The binder covers a largely helical surface of EpsJ, a putative glycosyltransferase from Alcaligenaceae. A stretch of helix bearing histidines, aliphatic residues and arginines runs beside a hydrophobic patch bordered by loops. All the structures and binding outcomes here come from computation, and none has been measured.

Target: MRQEPVRVSIVLPVRNGAAFLPQALDSITANWSGSDELIVVDDGSTDGTAGILDTFQSRHACVRLAAQGVGPAAARNLGLAAARGRWIAFLDHDDWWPQGRLDAHCRELARHRGAAAVMGKTRYVFEAGSDPSRCRFSEEEQAARHLFHLGASTFSRAVFERHGGFDPALRFSEDQDFFLRLRDAGCEILRVPEIGLMYRNHASNMTRHVPTRHLGLCQVLHASILRRRSGTAV

Starting design, a 72-residue minibinder: MLPEPPIVKINEDLIELLREIRRKEGYEKMRKAVNDYVREAVEGMLLFIPDPDEVYRLGRSLKEILLKEASQ

Folding the sequences together gives this model.
Amino acid sequence: MRQEPVRVSIVLPVRNGAAFLPQALDSITANWSGSDELIVVDDGSTDGTAGILDTFQSRHACVRLAAQGVGPAAARNLGLAAARGRWIAFLDHDDWWPQGRLDAHCRELARHRGAAAVMGKTRYVFEAGSDPSRCRFSEEEQAARHLFHLGASTFSRAVFERHGGFDPALRFSEDQDFFLRLRDAGCEILRVPEIGLMYRNHASNMTRHVPTRHLGLCQVLHASILRRRSGTAV
Amino acid sequence: MLPEPPIVKINEDLIELLREIRRKEGYEKMRKAVNDYVREAVEGMLLFIPDPDEVYRLGRSLKEILLKEASQ
Repeated sequence: MRQEPVRVSIVLPVRNGAAFLPQALDSITANWSGSDELIVVDDGSTDGTAGILDTFQSRHACVRLAAQGVGPAAARNLGLAAARGRWIAFLDHDDWWPQGRLDAHCRELARHRGAAAVMGKTRYVFEAGSDPSRCRFSEEEQAARHLFHLGASTFSRAVFERHGGFDPALRFSEDQDFFLRLRDAGCEILRVPEIGLMYRNHASNMTRHVPTRHLGLCQVLHASILRRRSGTAV
Repeated sequence: MLPEPPIVKINEDLIELLREIRRKEGYEKMRKAVNDYVREAVEGMLLFIPDPDEVYRLGRSLKEILLKEASQ
């Protein structure tokens, strides 16, 4: 009969997120409107995550899904399957959004109805206990930049209907694989100047910036190069 | 002894293609194919990695591995 329109479905996968999840949730409520929805996928947490979600749900509506250690690709796909939003956004439990980012992305997507996504800038934030000397980034390079991050982006739901979601067979780089598939298909990804994601560098994720960590990216880049060369067959 | 990096795999089909280029068209043509591949990989890495010096270091490493394997 009548359908309630949903502007943005926000998909938040979490596994053992008790340390950082409250800030991620607070940043969502600072950004969302009454026409947005939050879909949390609790992927087998064994820490205080459930209690944090119980408290959040006592004050705010959200869809809460459970999985059993299926990994971030499969967890995001579960959230996508439940999503009703015209647009889709993602936020990992250990990151957060600056204020106003959803509204900025939605305005741009509404003006460009054919775009697959809009991408804001990502700012890297070093937390207490992290060692910036292990990062090879200059301070200028740590400033906010347009990099392909799910949390910095907002997508048309149609892009997932046309191009699929995340590949659960990938142990690493499932998000990078997705962006490369969209780029290789010729999808339009708009850029906006606003920061779309505050990316947290903390002790448990500092290895992401070690060179050997990026070798999973090399595998998905190889697949991308083969796709692009096959599509331009000589 | 430290464990291997999490994902370090050279696609065997790529290596065999480069060896075929070397056999049929010579070393310099194979070297050019490696350089073209690495350029595309570096362009992709720059979409995700904030430190360009790290990207170019990874690209140089990839080039060295491919030239070594394709020359065997």

The first edit is L47S. In the binder's second helix, Leu47 lies against the target's Phe148 and shares a backbone hydrogen bond with it. The mutant is dropped, with far worse predicted binding. It has no reliable modelled pose. Serine could still make the backbone bond, so the leucine side chain probably helps hold that pairing in place.

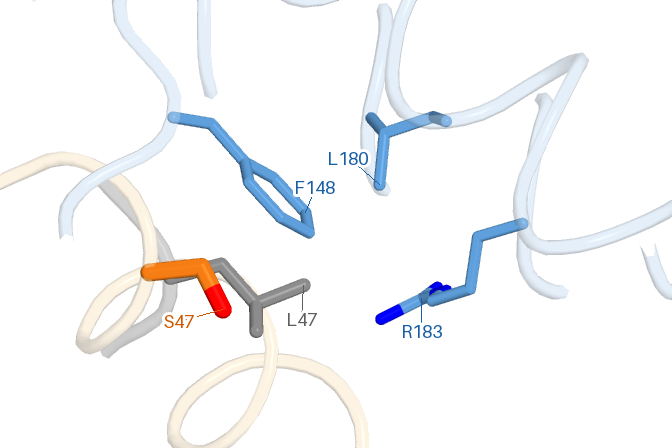
L47S with the target's Phe148, Leu180 and Arg183, showing the old side chain in gray, the new in orange and target residues in blue. In every panel, a dashed line is a polar contact in that particular model; only those that persist from model to model count as bonds in the text.

M45L changes a methionine in the same helix that touches the target's Leu221. This mutant is predicted to perform worse than the parent. Leucine keeps Leu221 and adds Leu217, so the contacts don't explain the loss; perhaps flexible methionine fits more easily.

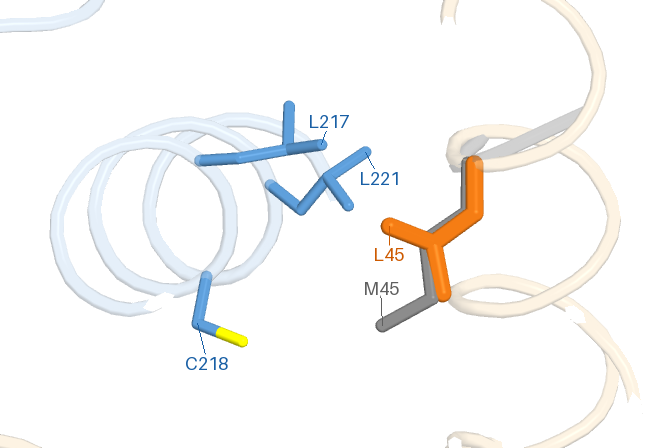
M45L with the target's Leu217, Cys218 and Leu221.

E40Y replaces a second-helix glutamate that rests against the target's Ile225 and forms a salt bridge with Arg229. The edit is expected to leave the binder far less able to bind. Tyrosine touches Ile225 and Arg228, but the salt bridge is gone and the pose shifts. This arginine-rich patch seems to prefer an acid to a bulky ring.

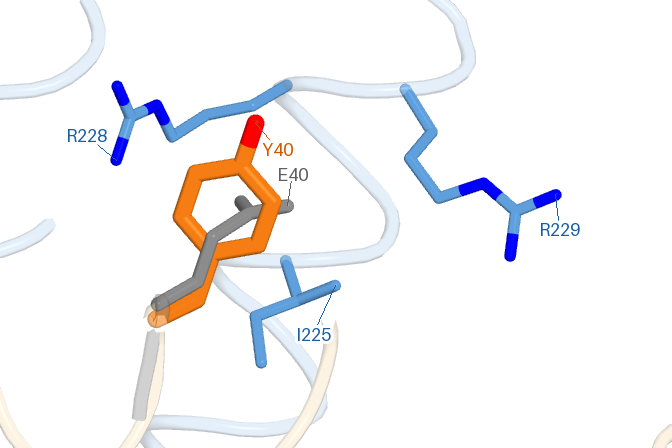
E40Y with the target's Ile225, Arg228 and Arg229.

K9E reverses a charge in the first helix, where Lys9 has no persistent target contact. In predicted binding, the mutant about matches the parent, which stays. Glutamate only grazes the target's Leu215 and Cys218, and the binder's Arg57 is no longer near the target's Arg136. Neither change appears to count for much.

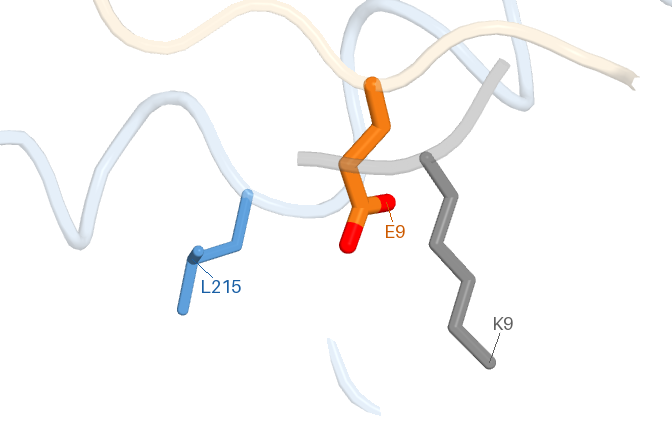
K9E with the target's Leu215, the old binder overlaid on the new pose.

F48L alters the end of the second helix, where Phe48 nestles among the target's Phe148, Gln176, Phe179, Leu180 and Leu217. Predicted binding is far worse, and the edit is discarded. Leucine retains only Phe148 and Gln176, and is presumably too short to fill this mostly hydrophobic pocket.

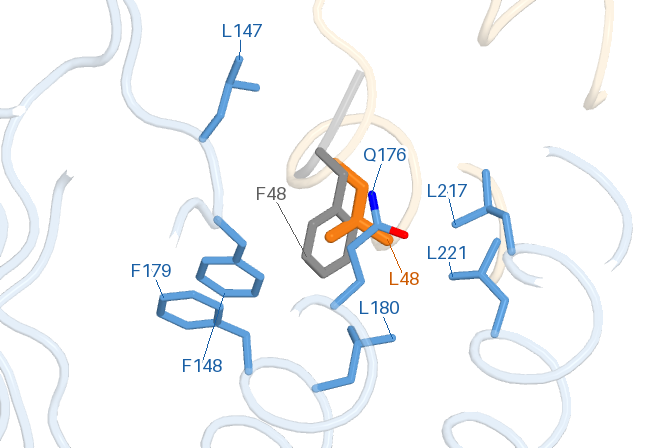
F48L with target residues including Phe148, Gln176, Phe179, Leu180 and Leu217.

F48D puts an acid in place of that same pocket-bound ring. The modelled mutant performs far worse than the parent. No dependable pose emerges. Aspartate probably leaves the pocket unfilled, as leucine does, and adds the cost of burying a charge.

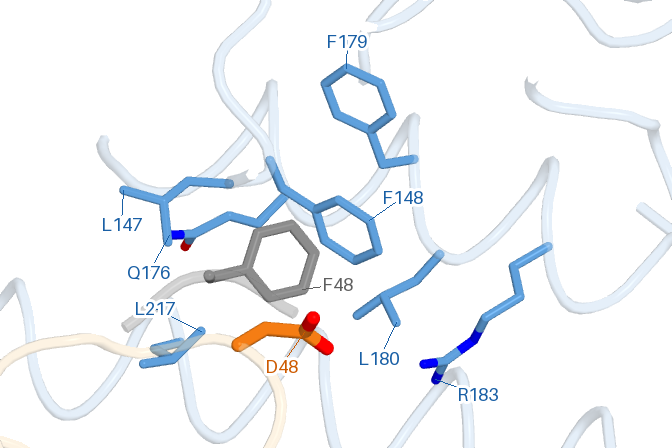
F48D with target residues including Phe148, Phe179, Leu180 and Arg183.

R57P, in the third helix, removes an arginine lying near the target's like-charged Arg136. The binder is predicted to be less able to bind. Proline makes no lasting target contact. It lacks an amide hydrogen and tends to distort helices, which may outweigh any relief from repulsion.

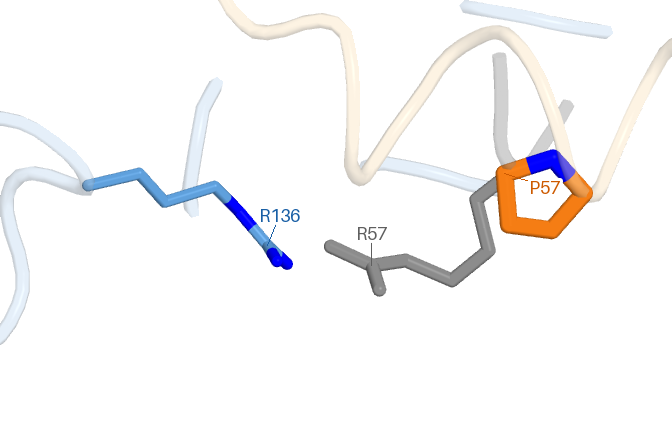
R57P with the target's Arg136.

E54K reverses the charge of a third-helix glutamate that hydrogen-bonds to the target's His214. The mutant falls below the parent in predicted binding. Lysine finds no regular partner. Losing the acceptor is the likely cost, and a positive charge may also sit poorly near the target's Arg213.

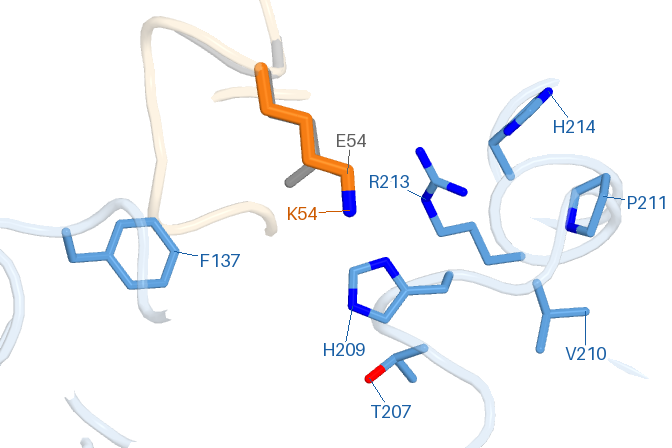
E54K with target residues including Pro211, Arg213 and His214.

A turn further on, L58F enlarges a leucine that leans on the target's His214. The prediction is neither gain nor loss, so the parent stays. Phenylalanine contacts Cys218 instead, apparently trading one patch of packing for another of similar worth.

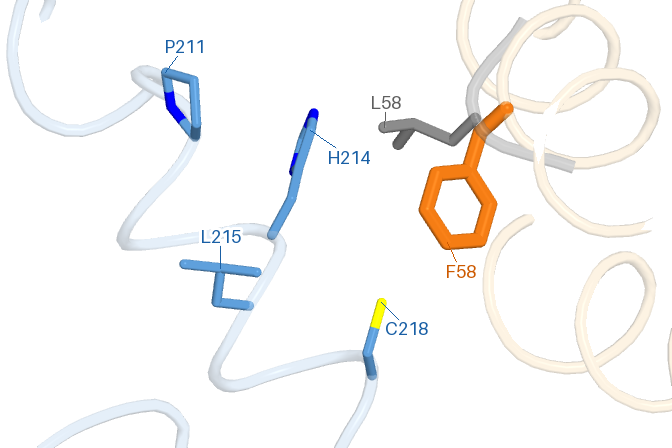
L58F with the target's Pro211, His214, Leu215 and Cys218.

A41V enlarges a second-helix alanine that just brushes the target's Leu221 and Ile225. The mutant is predicted to perform better and becomes the parent. Valine touches the same residues just as lightly, while the binder's Ile7 gains contact with Cys218 and its Met45 loses Leu221. The benefit may come from a small resettling of the helices.

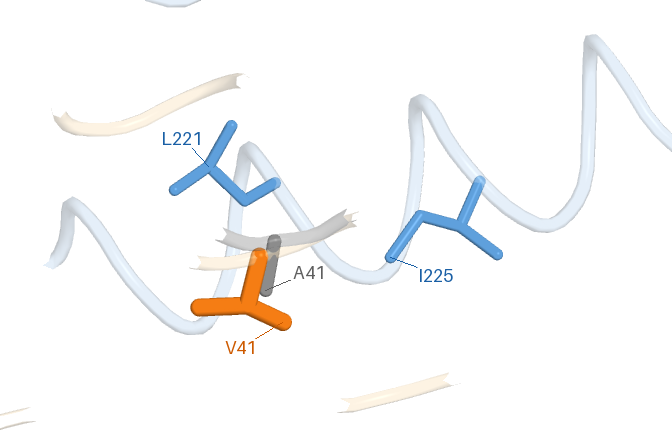
A41V with the target's Leu221 and Ile225.

N11L replaces a first-helix asparagine that sits against the target's His222. The edit is expected to leave the binder better able to bind, and it is carried forward with A41V. Leucine itself has no consistent target contact, but the binder's Pro6 now meets Gln219, and its Asp51 is no longer close to the target's Glu141. Leucine favors helix more than asparagine does, so the effect could be indirect.

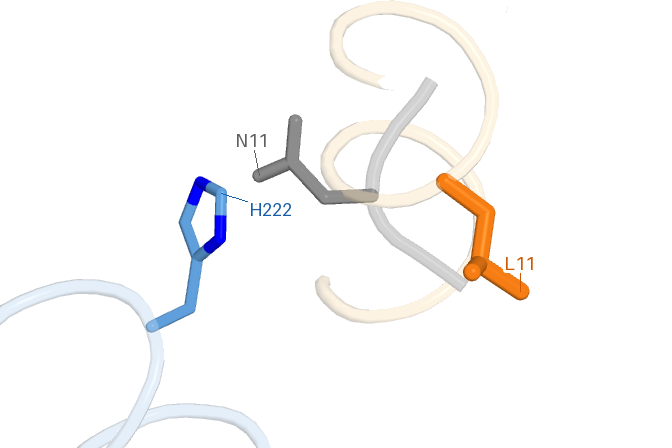
N11L with the target's His222.

Y37W swaps a second-helix tyrosine that hydrogen-bonds to the target's His222 and lies against both it and Ile225. By prediction, the mutant underperforms the parent. Tryptophan keeps the hydrogen bond and Ile225 but loses the packing against His222. The binder's Glu54 also loses a salt bridge to Arg213, and its Asp51 again nears Glu141. The larger ring may seat the binder less well.

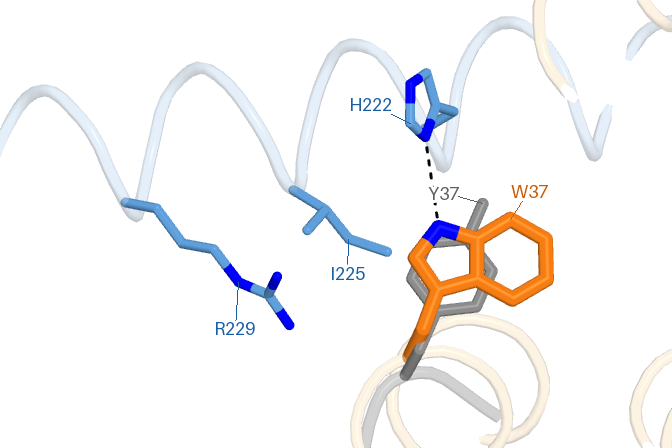
Y37W with the target's His222, Ile225 and Arg229.

R39N changes a second-helix arginine that has no sustained contact with the target. Predicted binding is about level, and the edit is not kept. Asparagine has no such contact either, though the binder's Asp51 comes up against the target's Glu141. Position 39 probably faces away from the interface.

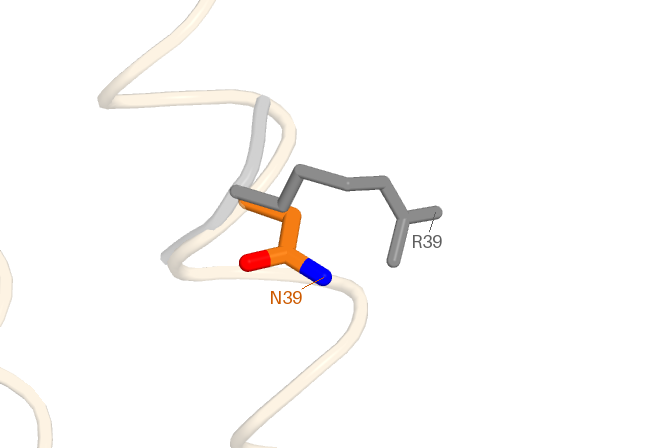
R39N, with no target residue near enough to draw.

P5K replaces a proline at the start of the first helix, also without a regular target partner. The mutant is predicted to perform better and becomes the parent, retaining A41V and N11L. Lysine gains no partner, but contacts shift elsewhere. The binder's Leu2 meets the target's Cys218, Pro6 moves from Gln219 to Leu215, and Leu11 reaches His222, while Ile10 leaves His222 and Ile49 leaves His214. Removing a rigid proline may let the N-terminus lie more favorably along the target helix.

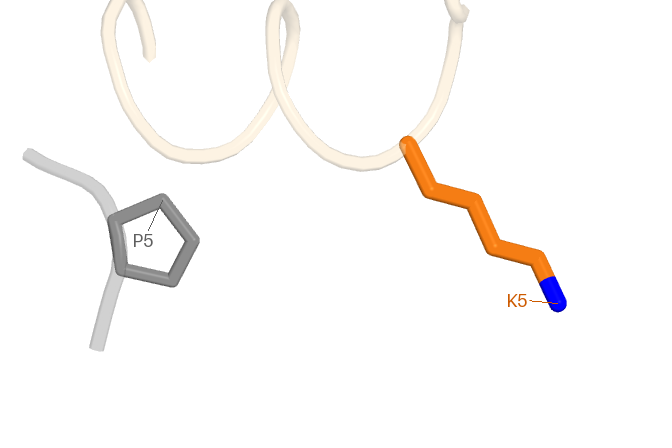
P5K with the old binder overlaid on the new pose and no target residue near enough to draw.

D51S removes an acid from the loop between the second and third helices, close to the target's like-charged Glu141. The binder is expected to be far less able to bind. Serine and the neighboring Pro50 touch the target's Phe137, and Ile10 and Ile49 regain their histidine contacts, but the new contacts of Leu2, Pro6 and Leu11 are lost. Aspartate may shape the loop or cap the third helix, a role worth more than the repulsion costs.

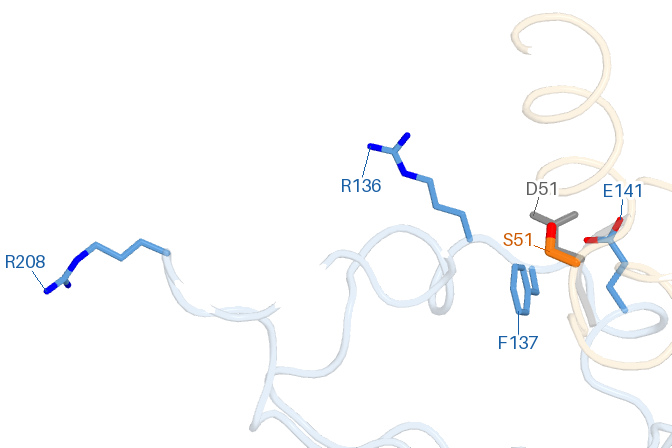
D51S with the target's Arg136, Phe137, Glu141 and Arg208.

The best design carries A41V, N11L and P5K. It has a confidently modelled interface and is predicted to bind far better than the starting design.

Final design: MLPEKPIVKILEDLIELLREIRRKEGYEKMRKAVNDYVREVVEGMLLFIPDPDEVYRLGRSLKEILLKEASQ

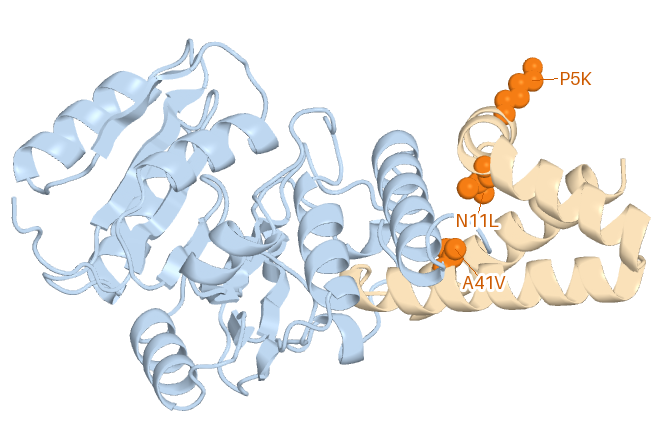
The final complex, with the target pale blue, the binder pale orange and the side chains that differ from the start as orange spheres.

For this target, the predictions favor a large aromatic at binder position 48, filling the pocket around Phe148, Phe179, Leu180 and Leu217, with leucine at 47 supporting the backbone bond to Phe148. They favor acids at 40, facing Arg228 and Arg229, and at 54, facing His214. Tyrosine is preferred to tryptophan at 37, beside His222, and methionine to leucine at 45, while 58 accepts leucine or phenylalanine. Valine at 41, leucine at 11 and lysine at 5 seem to help largely indirectly, in a design whose hydrophobic N-terminal residues lie along the target's Leu215, Cys218 and His222.

The predictions argue against small or polar replacements at 47 and 48, giving up the acids at 40 and 54, and proline at 57. They also favor keeping Asp51 despite its like-charged neighbor, since removing an apparent repulsion can cost more than it saves.